The surface this nanobody covers on the DUF6973 domain-containing protein from Profundicola chukchiensis has two parts: a helix whose small hydrophobic patch is flanked by acidic side chains, and the neighbouring C-terminal tail.

Target sequence: MLFLLFSRPHLIPFIAFATLETMHISDKKFDDHSLDTKSNAYKHALWNILIAYHIQLFYRTPQEALNRTKRITDMHEECFKNKPEAEAMDLANNEIGRDIYLKAYEEFNRKPKKKILLQHLSAEQDSFIYLED

Starting nanobody: QVQLQESGGGLVQAGGSLRLSCAASGTTFSDYNLGWYRQAPGKERELVAGIFGRSVEVYADSVKSRFTISRDNAKNTVYLQMNSLKPEDTAVYYCAAGDYTKVEFRYWGQGTQVTVSS

Predicted structure:
């Protein structure tokens, strides 16, 4: 984490904004249930979408933005590592978010509008991975 | 009805290698999260390696860099390649499969014994 932040400090404000935006959107969608597994899965997918969306301006291709996004969110999972099952859940939902961004980018052959990304995210909710209560 | 059958277990000297296989019938693995668990005497069953979602691989810290999980969708088989085996890896190894949307596994094999001698 520290090395990544030192090598590319210009990304920090965009990642921070994407993180705050993720929390805001998720809290509105799930009201006061931000800690349940469904809310957590949505947050992880959305977080990856919004990071990629906001840092895309620094990269020519969606693959470059998504590779950077993956390094950022993988590092977060390492720092807050849980049992292997919980780690798998979070990493898989992170991957779903990145796949949504890529699919939308390829569909329109340009940086997708945020509204379109949120629509795709809602359509993919049945694909999220949850811990059974 | 999903049925899982492990093979490839046995006795091996420390430092050696084994490849476990798990064949499925009654479904296709491409729609499932897959895992290998192990249970040593007197210990709880633990996840050794798993494939979740499209490409997420998770490993127990004790086996990282030594074990590799993989699947062959054409053969409907999941593998566990175990290298640099240690006596501590001695356990019954179980193949598991579960609903794509769940971390927990619903279907389990009967288990195969792996014994690593010093």
């Amino acid at each position: 984490m520290l090395f990544l932040l030192f090598s590319r400090p210009h990304l920090i404000p965009f990642i921070a904004f994407a993180t705050l935006e993720t929390m805001h959107i998720s809290d509105k969608k799930f009201d006061d249930h931000s800690l349940d597994t469904k809310s957590n899965a949505y947050k992880h997918a959305l977080w990856n979408i919004l990071i990629a969306y906001h840092i895309q301006l620094f990269y020519r291709t969606p693959q470059e933005a998504l590779n950077r996004t993956k390094r950022i969110t993988d590092m977060h999972e390492e720092c807050f590592k849980n049992k292997p099952e919980a780690e798998a859940m979070d990493l898989a939902n992170n991957e779903i978010g990145r796949d949504i961004y890529l699919k939308a980018y390829e569909e329109f052959n340009r940086k997708p509008k945020k509204k379109i990304l949120l629509q795709h995210l809602s359509a993919e909710q049945d694909s999220f991975i949850y811990l059974e209560d | 009805q999903v049925q899982l059958q492990e093979s490839g277990g046995g006795l091996v000297q420390a430092g050696g290698s084994l490849r476990l296989s798990c064949a499925a019938s009654g479904t296709t693995f491409s729609d499932y999260n897959l895992g290998w668990y192990r249970q040593a005497p007197g210990k709880e069953r633990e996840l050794v390696a798993g494939i979740f979602g499209r490409s997420v691989e998770v490993y127990a810290d004790s086996v990282k860099s030594r074990f590799t999980i993989s699947r062959d969708n054409a053969k409907n088989t999941v593998y566990l390649q175990m290298n640099s085996l240690k006596p501590e890896d001695t356990a019954v190894y179980y193949c598991a499969a579960g609903d794509y949307t769940k971390v927990e596994f619903r279907y389990w094999g009967q288990g195969t014994q792996v014994t690593v001698s010093s």

All structures and outcomes here were computed, and none was confirmed by experiment. Numbering runs sequentially along each chain and follows no antibody scheme. At the start, the binder's CDR2 lay against the helix, while CDR3 ran along the tail, hydrogen bonding to its backbone.

Trial 1 made F52Y and K102R. Binder Phe52 had rested on target Ala88, and Lys102 had formed a salt bridge with target Glu132. The predicted stability of the complex was about the same, so neither edit was kept. Tyr52 still covered Ala88, while Arg102 lay against target Asp133, suggesting a roughly even exchange.

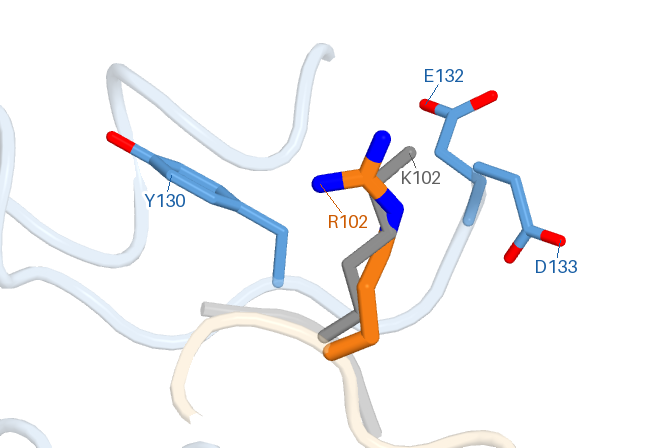
K102R beside target Tyr130, Glu132 and Asp133, with the old side chain gray, the new one orange and target residues blue. Only one of the repeated predictions is pictured each time, with dashes for its possible hydrogen bonds; a bond that most other predictions lack is treated as absent in the text.

Trial 2 made V103Y and E104Y. Binder Val103 had nestled among target Glu85, Met89 and Leu131, and Glu104 against Leu131 and Glu132. The variant was predicted to be far less able to bind and was dropped. It could not be placed reliably, perhaps because two large rings crowded a close-fitting stretch.

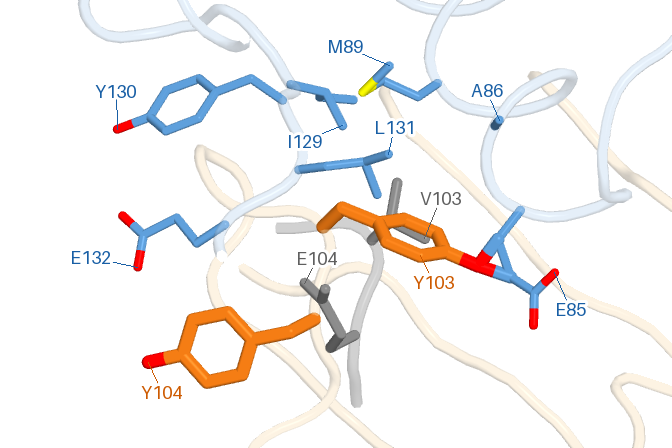
V103Y and E104Y with target Glu85, Met89, Leu131 and Glu132.

Trial 3 repeated F52Y and K102R and added R54M. Binder Arg54 had formed salt bridges with target Glu95 and Asp99. Relative to the start, the modelled interaction was weaker, and the edits were discarded. Met54 touched both acids and kept its backbone hydrogen bond, but carried no charge. Since the other two edits had been neutral together, the lost salt bridges were the likely cause.

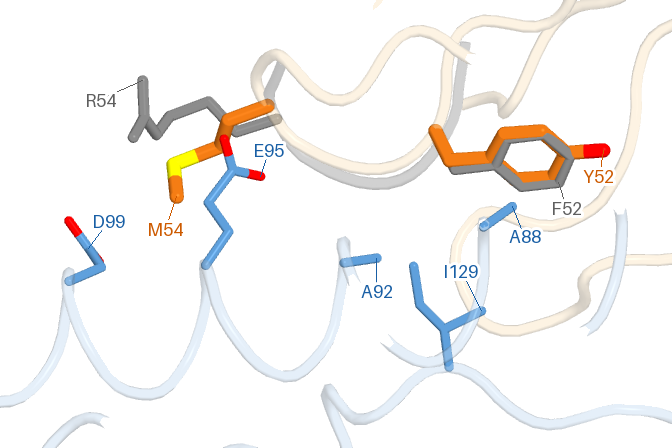
R54M and F52Y with target Ala88, Glu95 and Asp99.

Trial 4 made Y100Q and K102Y. Binder Tyr100 had only grazed target Ile129, while Lys102 had paired with Glu132. What followed was an enhancement of predicted binding, and this became the best design so far. Gln100 remained peripheral, but Tyr102 lay against target Tyr130 and Glu132. A broad ring may suit the tail better than a flexible lysine, although neither edit was tested alone.

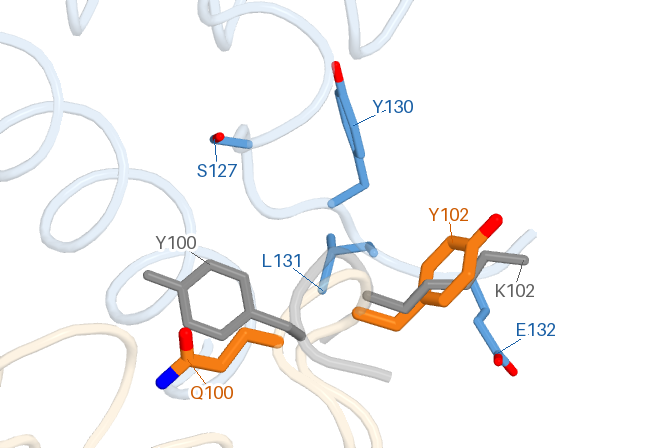
K102Y and Y100Q with target Ser127, Tyr130 and Glu132.

Trial 5 combined Y32N, S55G and Y102R. Binder Tyr32 had made no lasting contact, Ser55 had hydrogen bonded to target Glu95 through both backbone and side chain, and Tyr102 had lain on the tail. Predicted binding fell sharply, so the trial 4 design stood. Gly55 lost hold of Glu95, binder Arg54 shifted from that acid to target Ile96 and Glu124, and Arg102 merely skimmed the tail. Both halves of the interface seemed to have loosened.

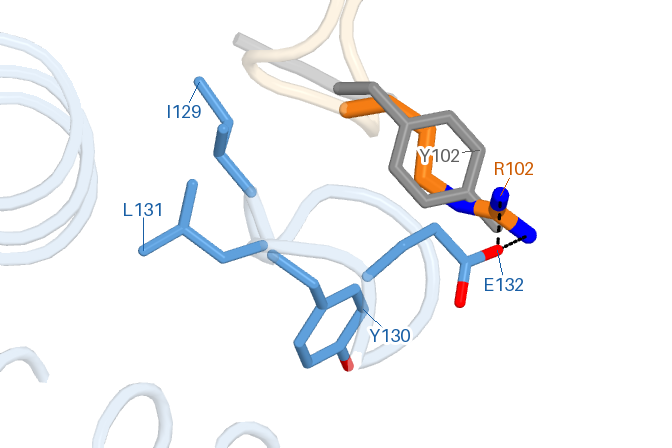
Y102R with target Ile129 through Glu132.

Trial 6 combined F52Y, Y59F and Q100R. Binder Phe52 had sat on target Ala88, Tyr59 had no regular partner, and Gln100 had brushed target Phe128 and Ile129. The outcome was a more stable predicted complex, and all three edits were carried forward. Their own contacts hardly changed and did not explain the gain. Elsewhere, binder Arg106 gained a salt bridge to target Asp133, and extra positive charge may have suited the acidic surface.

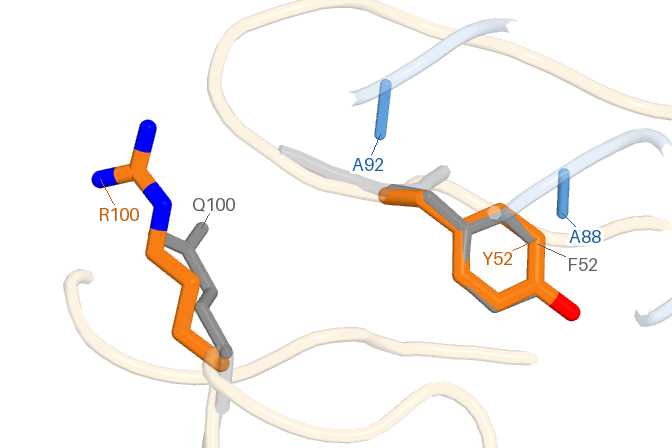
F52Y and Q100R with target Ala88 and Ala92.

Trial 7 made Y102I and V103L. Binder Tyr102 had by now spanned target Tyr130, Glu132 and Asp133, while Val103 had touched Glu85, Met89 and Leu131. The variant was expected to bind far less well and was set aside. Ile102 reached only Glu132, and Leu103 lost Met89 and a backbone hydrogen bond to Leu131. Both replacements were hydrophobic, so shape probably mattered more than greasiness.

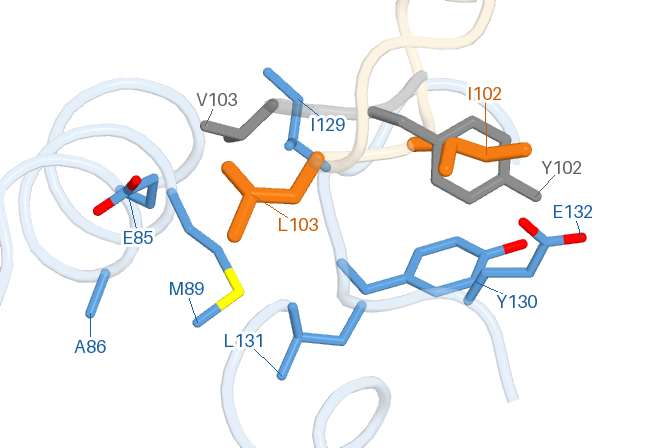
V103L and Y102I with target Glu85, Met89 and Tyr130 through Glu132.

Trial 8 made R54E and Y102F. Binder Arg54 had bridged target Glu95 and Asp99, and Tyr102 had covered the tail. Against the best design so far, the computed interaction was far weaker, and neither edit survived. No dependable arrangement emerged. Placing a carboxylate beside two acids seemed a likelier cause than losing a hydroxyl, but the effects were not separated.

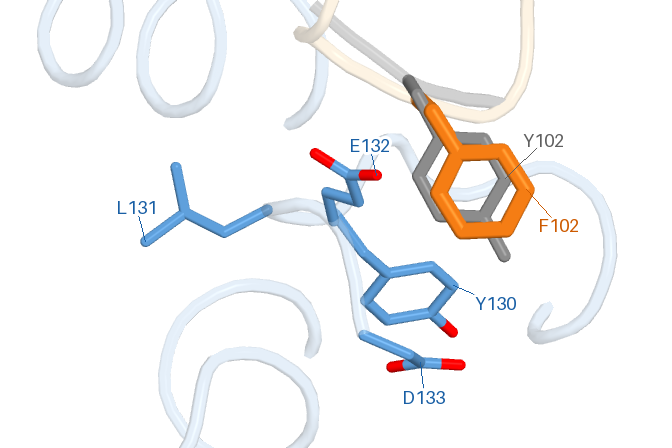
Y102F with target Tyr130 through Asp133.

Trial 9 made S55H and Y102H, replacing the serine bonded to target Glu95 and the tyrosine on the tail. A large impairment of predicted binding followed, and the pair was dropped. His55 kept only the backbone bond, neighbouring Arg54 lost its salt bridge to Glu95, and His102 touched only target Glu132. Histidine may have been too bulky at the first site and too short at the second.

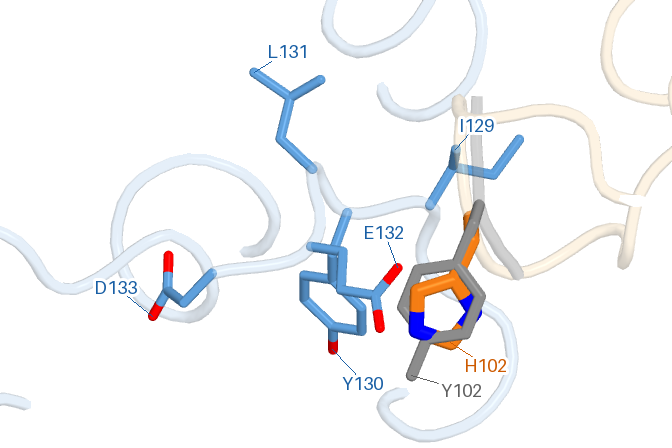
Y102H with target Ile129 through Asp133.

Trial 10 made R54M and R106L. Binder Arg54 had paired with target Glu95 and Asp99, and Arg106 with Asp133. Modelled binding went down steeply, leaving the trial 6 design in place. Met54 still touched Glu95, but Leu106 found no stable partner, and two CDR3 backbone bonds to target Leu131 disappeared. Removing positive charge from an acidic interface probably contributed.

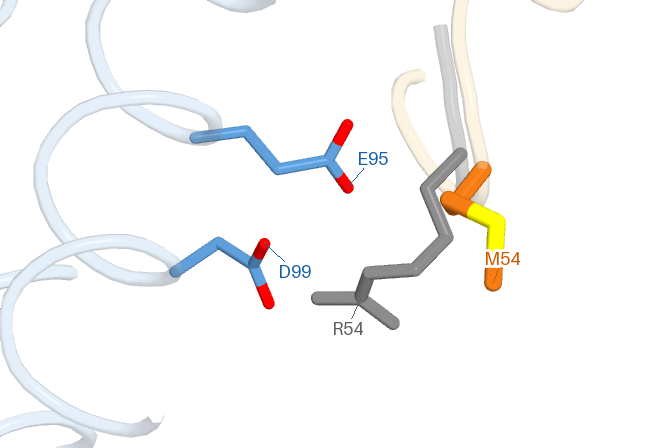
R54M with target Glu95 and Asp99.

Trial 11 made T101I and Y102K. Both old residues had leaned on target Tyr130, with Thr101 also bonding to its backbone. The predicted complex was greatly destabilized, and the edits were discarded. Ile101 kept that bond and touched target Ser127, but Lys102 scarcely reached the tail, and the backbone pairing with Leu131 was lost. The old side chains may have helped hold CDR3 in register.

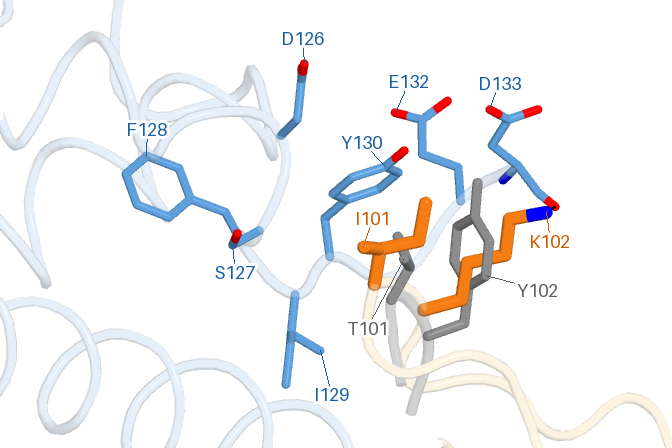
Y102K and T101I with target Ser127, Tyr130, Glu132 and Asp133.

Trial 12 made Y52K and V56F. Binder Tyr52 had covered target Ala88, and Val56 had sat against Leu91 and Glu95. This variant was predicted to be much less able to bind and was not kept. Its position on the target was uncertain. A charge over the hydrophobic patch, or a large ring in a valine's space, could each have disturbed the fit.

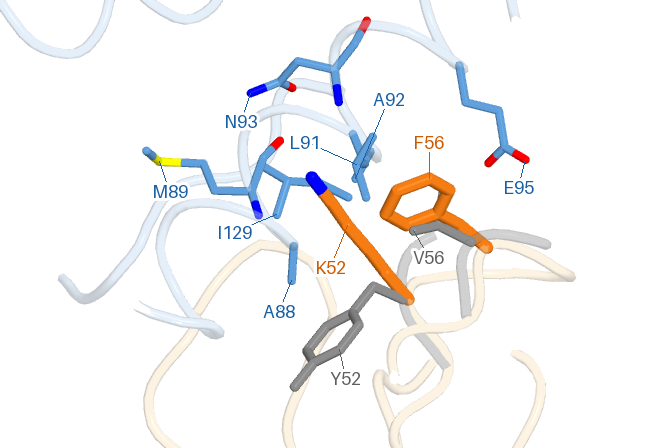
V56F and Y52K, overlaid on the earlier design's pose, with target Ala88, Leu91, Ala92 and Glu95.

Trial 13 made N33F and Y102R. Binder Asn33, in CDR1, had just brushed target Ile129, while Tyr102 had stretched from Tyr130 to Asp133. The modelled interaction was much weaker than for the best design so far, which stood. Without a trustworthy placement, contacts could not explain the loss, though added bulk at 33 and the missing ring at 102 were both plausible causes.

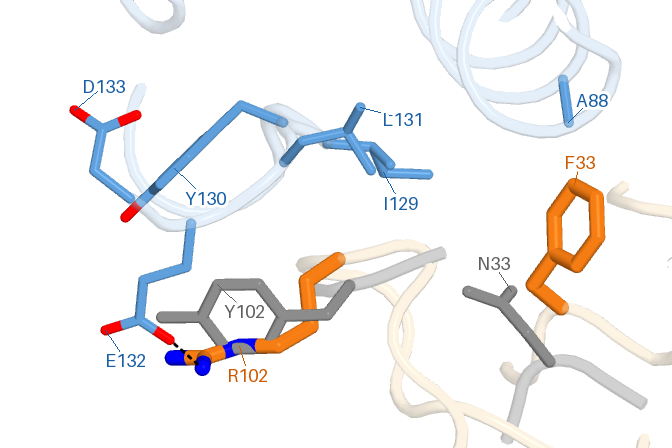
Y102R and N33F with target Ala88 and Ile129 through Asp133.

Trial 14 made G53R and E104M. Binder Gly53 had only grazed target Glu95 and Ile129, and Glu104 had bonded to the backbone of Leu131 while sitting against the like-charged Glu132. Predicted binding was enhanced, making this the best design so far. Arg53 hydrogen bonded to the backbone of target Ser127 and Phe128. Met104 kept its backbone bond and settled against target Glu85, Leu131 and Glu132, while framework Tyr37 gained a hydrogen bond to Glu85. The new link to the tail and the relief of repulsion may both have helped.

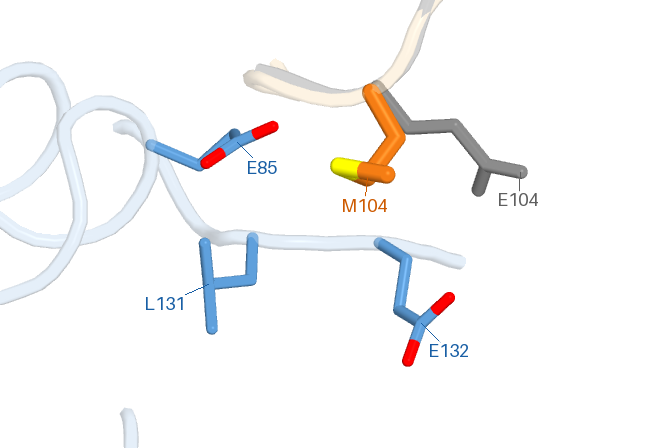
E104M with target Glu85, Leu131 and Glu132.

Trial 15 made R53Y and V56I. Binder Arg53 had held the target backbone at Ser127 and Phe128, and Val56 had touched Leu91, Ala92 and Glu95. Predicted binding went down, and the edits were left behind. Ile56 kept the valine's partners, while Tyr53 lay on the helix and hydrogen bonded to target Asp99. Binder Arg54 and Ser55 lost their hydrogen bonds to Glu95, suggesting that the new packing displaced the loop.

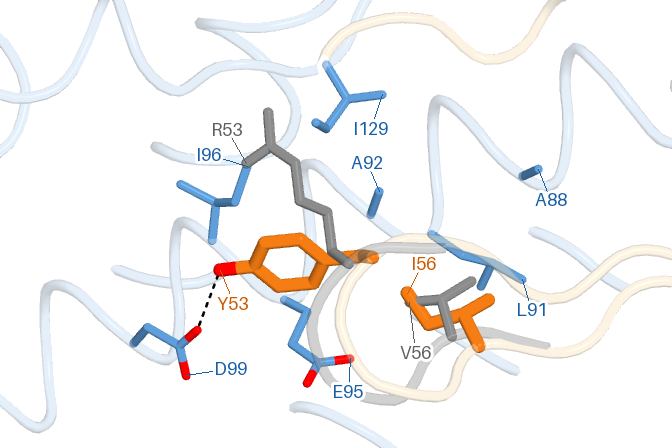
R53Y and V56I with target Leu91, Ala92, Glu95, Ile96 and Asp99.

Trial 16 combined R53M, F59Y and T101F. Binder Arg53 had bonded to target Ser127 and Phe128, Phe59 had skimmed Pro84, and Thr101 had paired with the backbone of Tyr130. The result was a far less stable predicted complex, and none was kept. Phe101 retained its backbone bond and touched Ser127, and Tyr59 had no lasting contact. Met53 lay on target Ala92, Glu95 and Ile96, and the same CDR2 hydrogen bonds to Glu95 vanished, again hinting at a displaced loop.

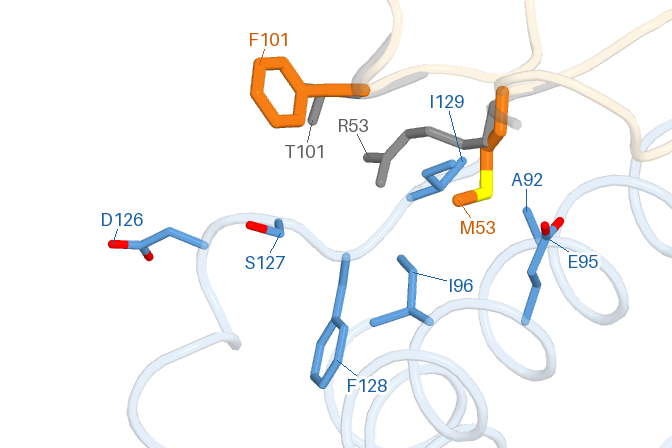
R53M and T101F with target Ala92, Glu95, Ile96, Ser127 and Phe128.

The best design overall came from trial 14 and carried F52Y, G53R, Y59F, Y100R, K102Y and E104M. It was predicted to bind far better than the start, with a confidently modelled interface.

Final nanobody: QVQLQESGGGLVQAGGSLRLSCAASGTTFSDYNLGWYRQAPGKERELVAGIYRRSVEVFADSVKSRFTISRDNAKNTVYLQMNSLKPEDTAVYYCAAGDRTYVMFRYWGQGTQVTVSS

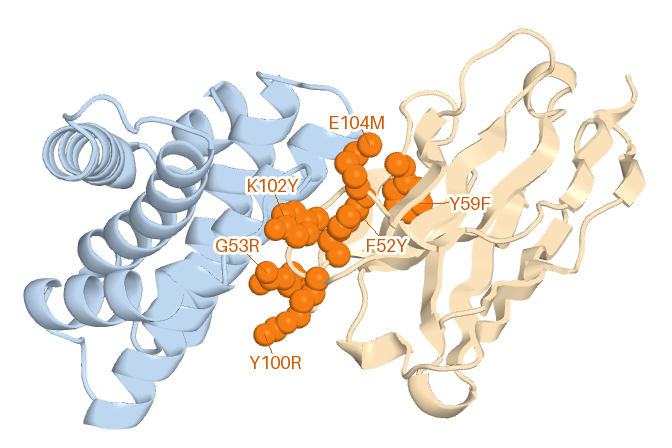
The whole final complex, with the target pale blue, the binder pale orange and side chains that differ from the start as orange spheres.

Along the helix, the predictions favored a CDR2 that satisfied the target's acids and covered the patch beside them. That meant arginine at binder position 54 for Glu95 and Asp99, serine at 55 for Glu95, an aromatic ring at 52 over Ala88, and a compact valine at 56. Arginine at 53 tied this loop to the backbone at the start of the tail.

Along the tail, they favored backbone pairing with target Tyr130 and Leu131, supported in the binder by threonine at 101, tyrosine at 102, valine at 103 and an uncharged, flexible methionine at 104. They argued against neutralizing or reversing the charge at 54, hydrophobic replacements for Arg53, extra bulk at 101 or 103, and anything that pulled CDR2 off Glu95. Because the edits came in groups, most of these preferences were inferred from combinations, with Arg54 the most directly supported.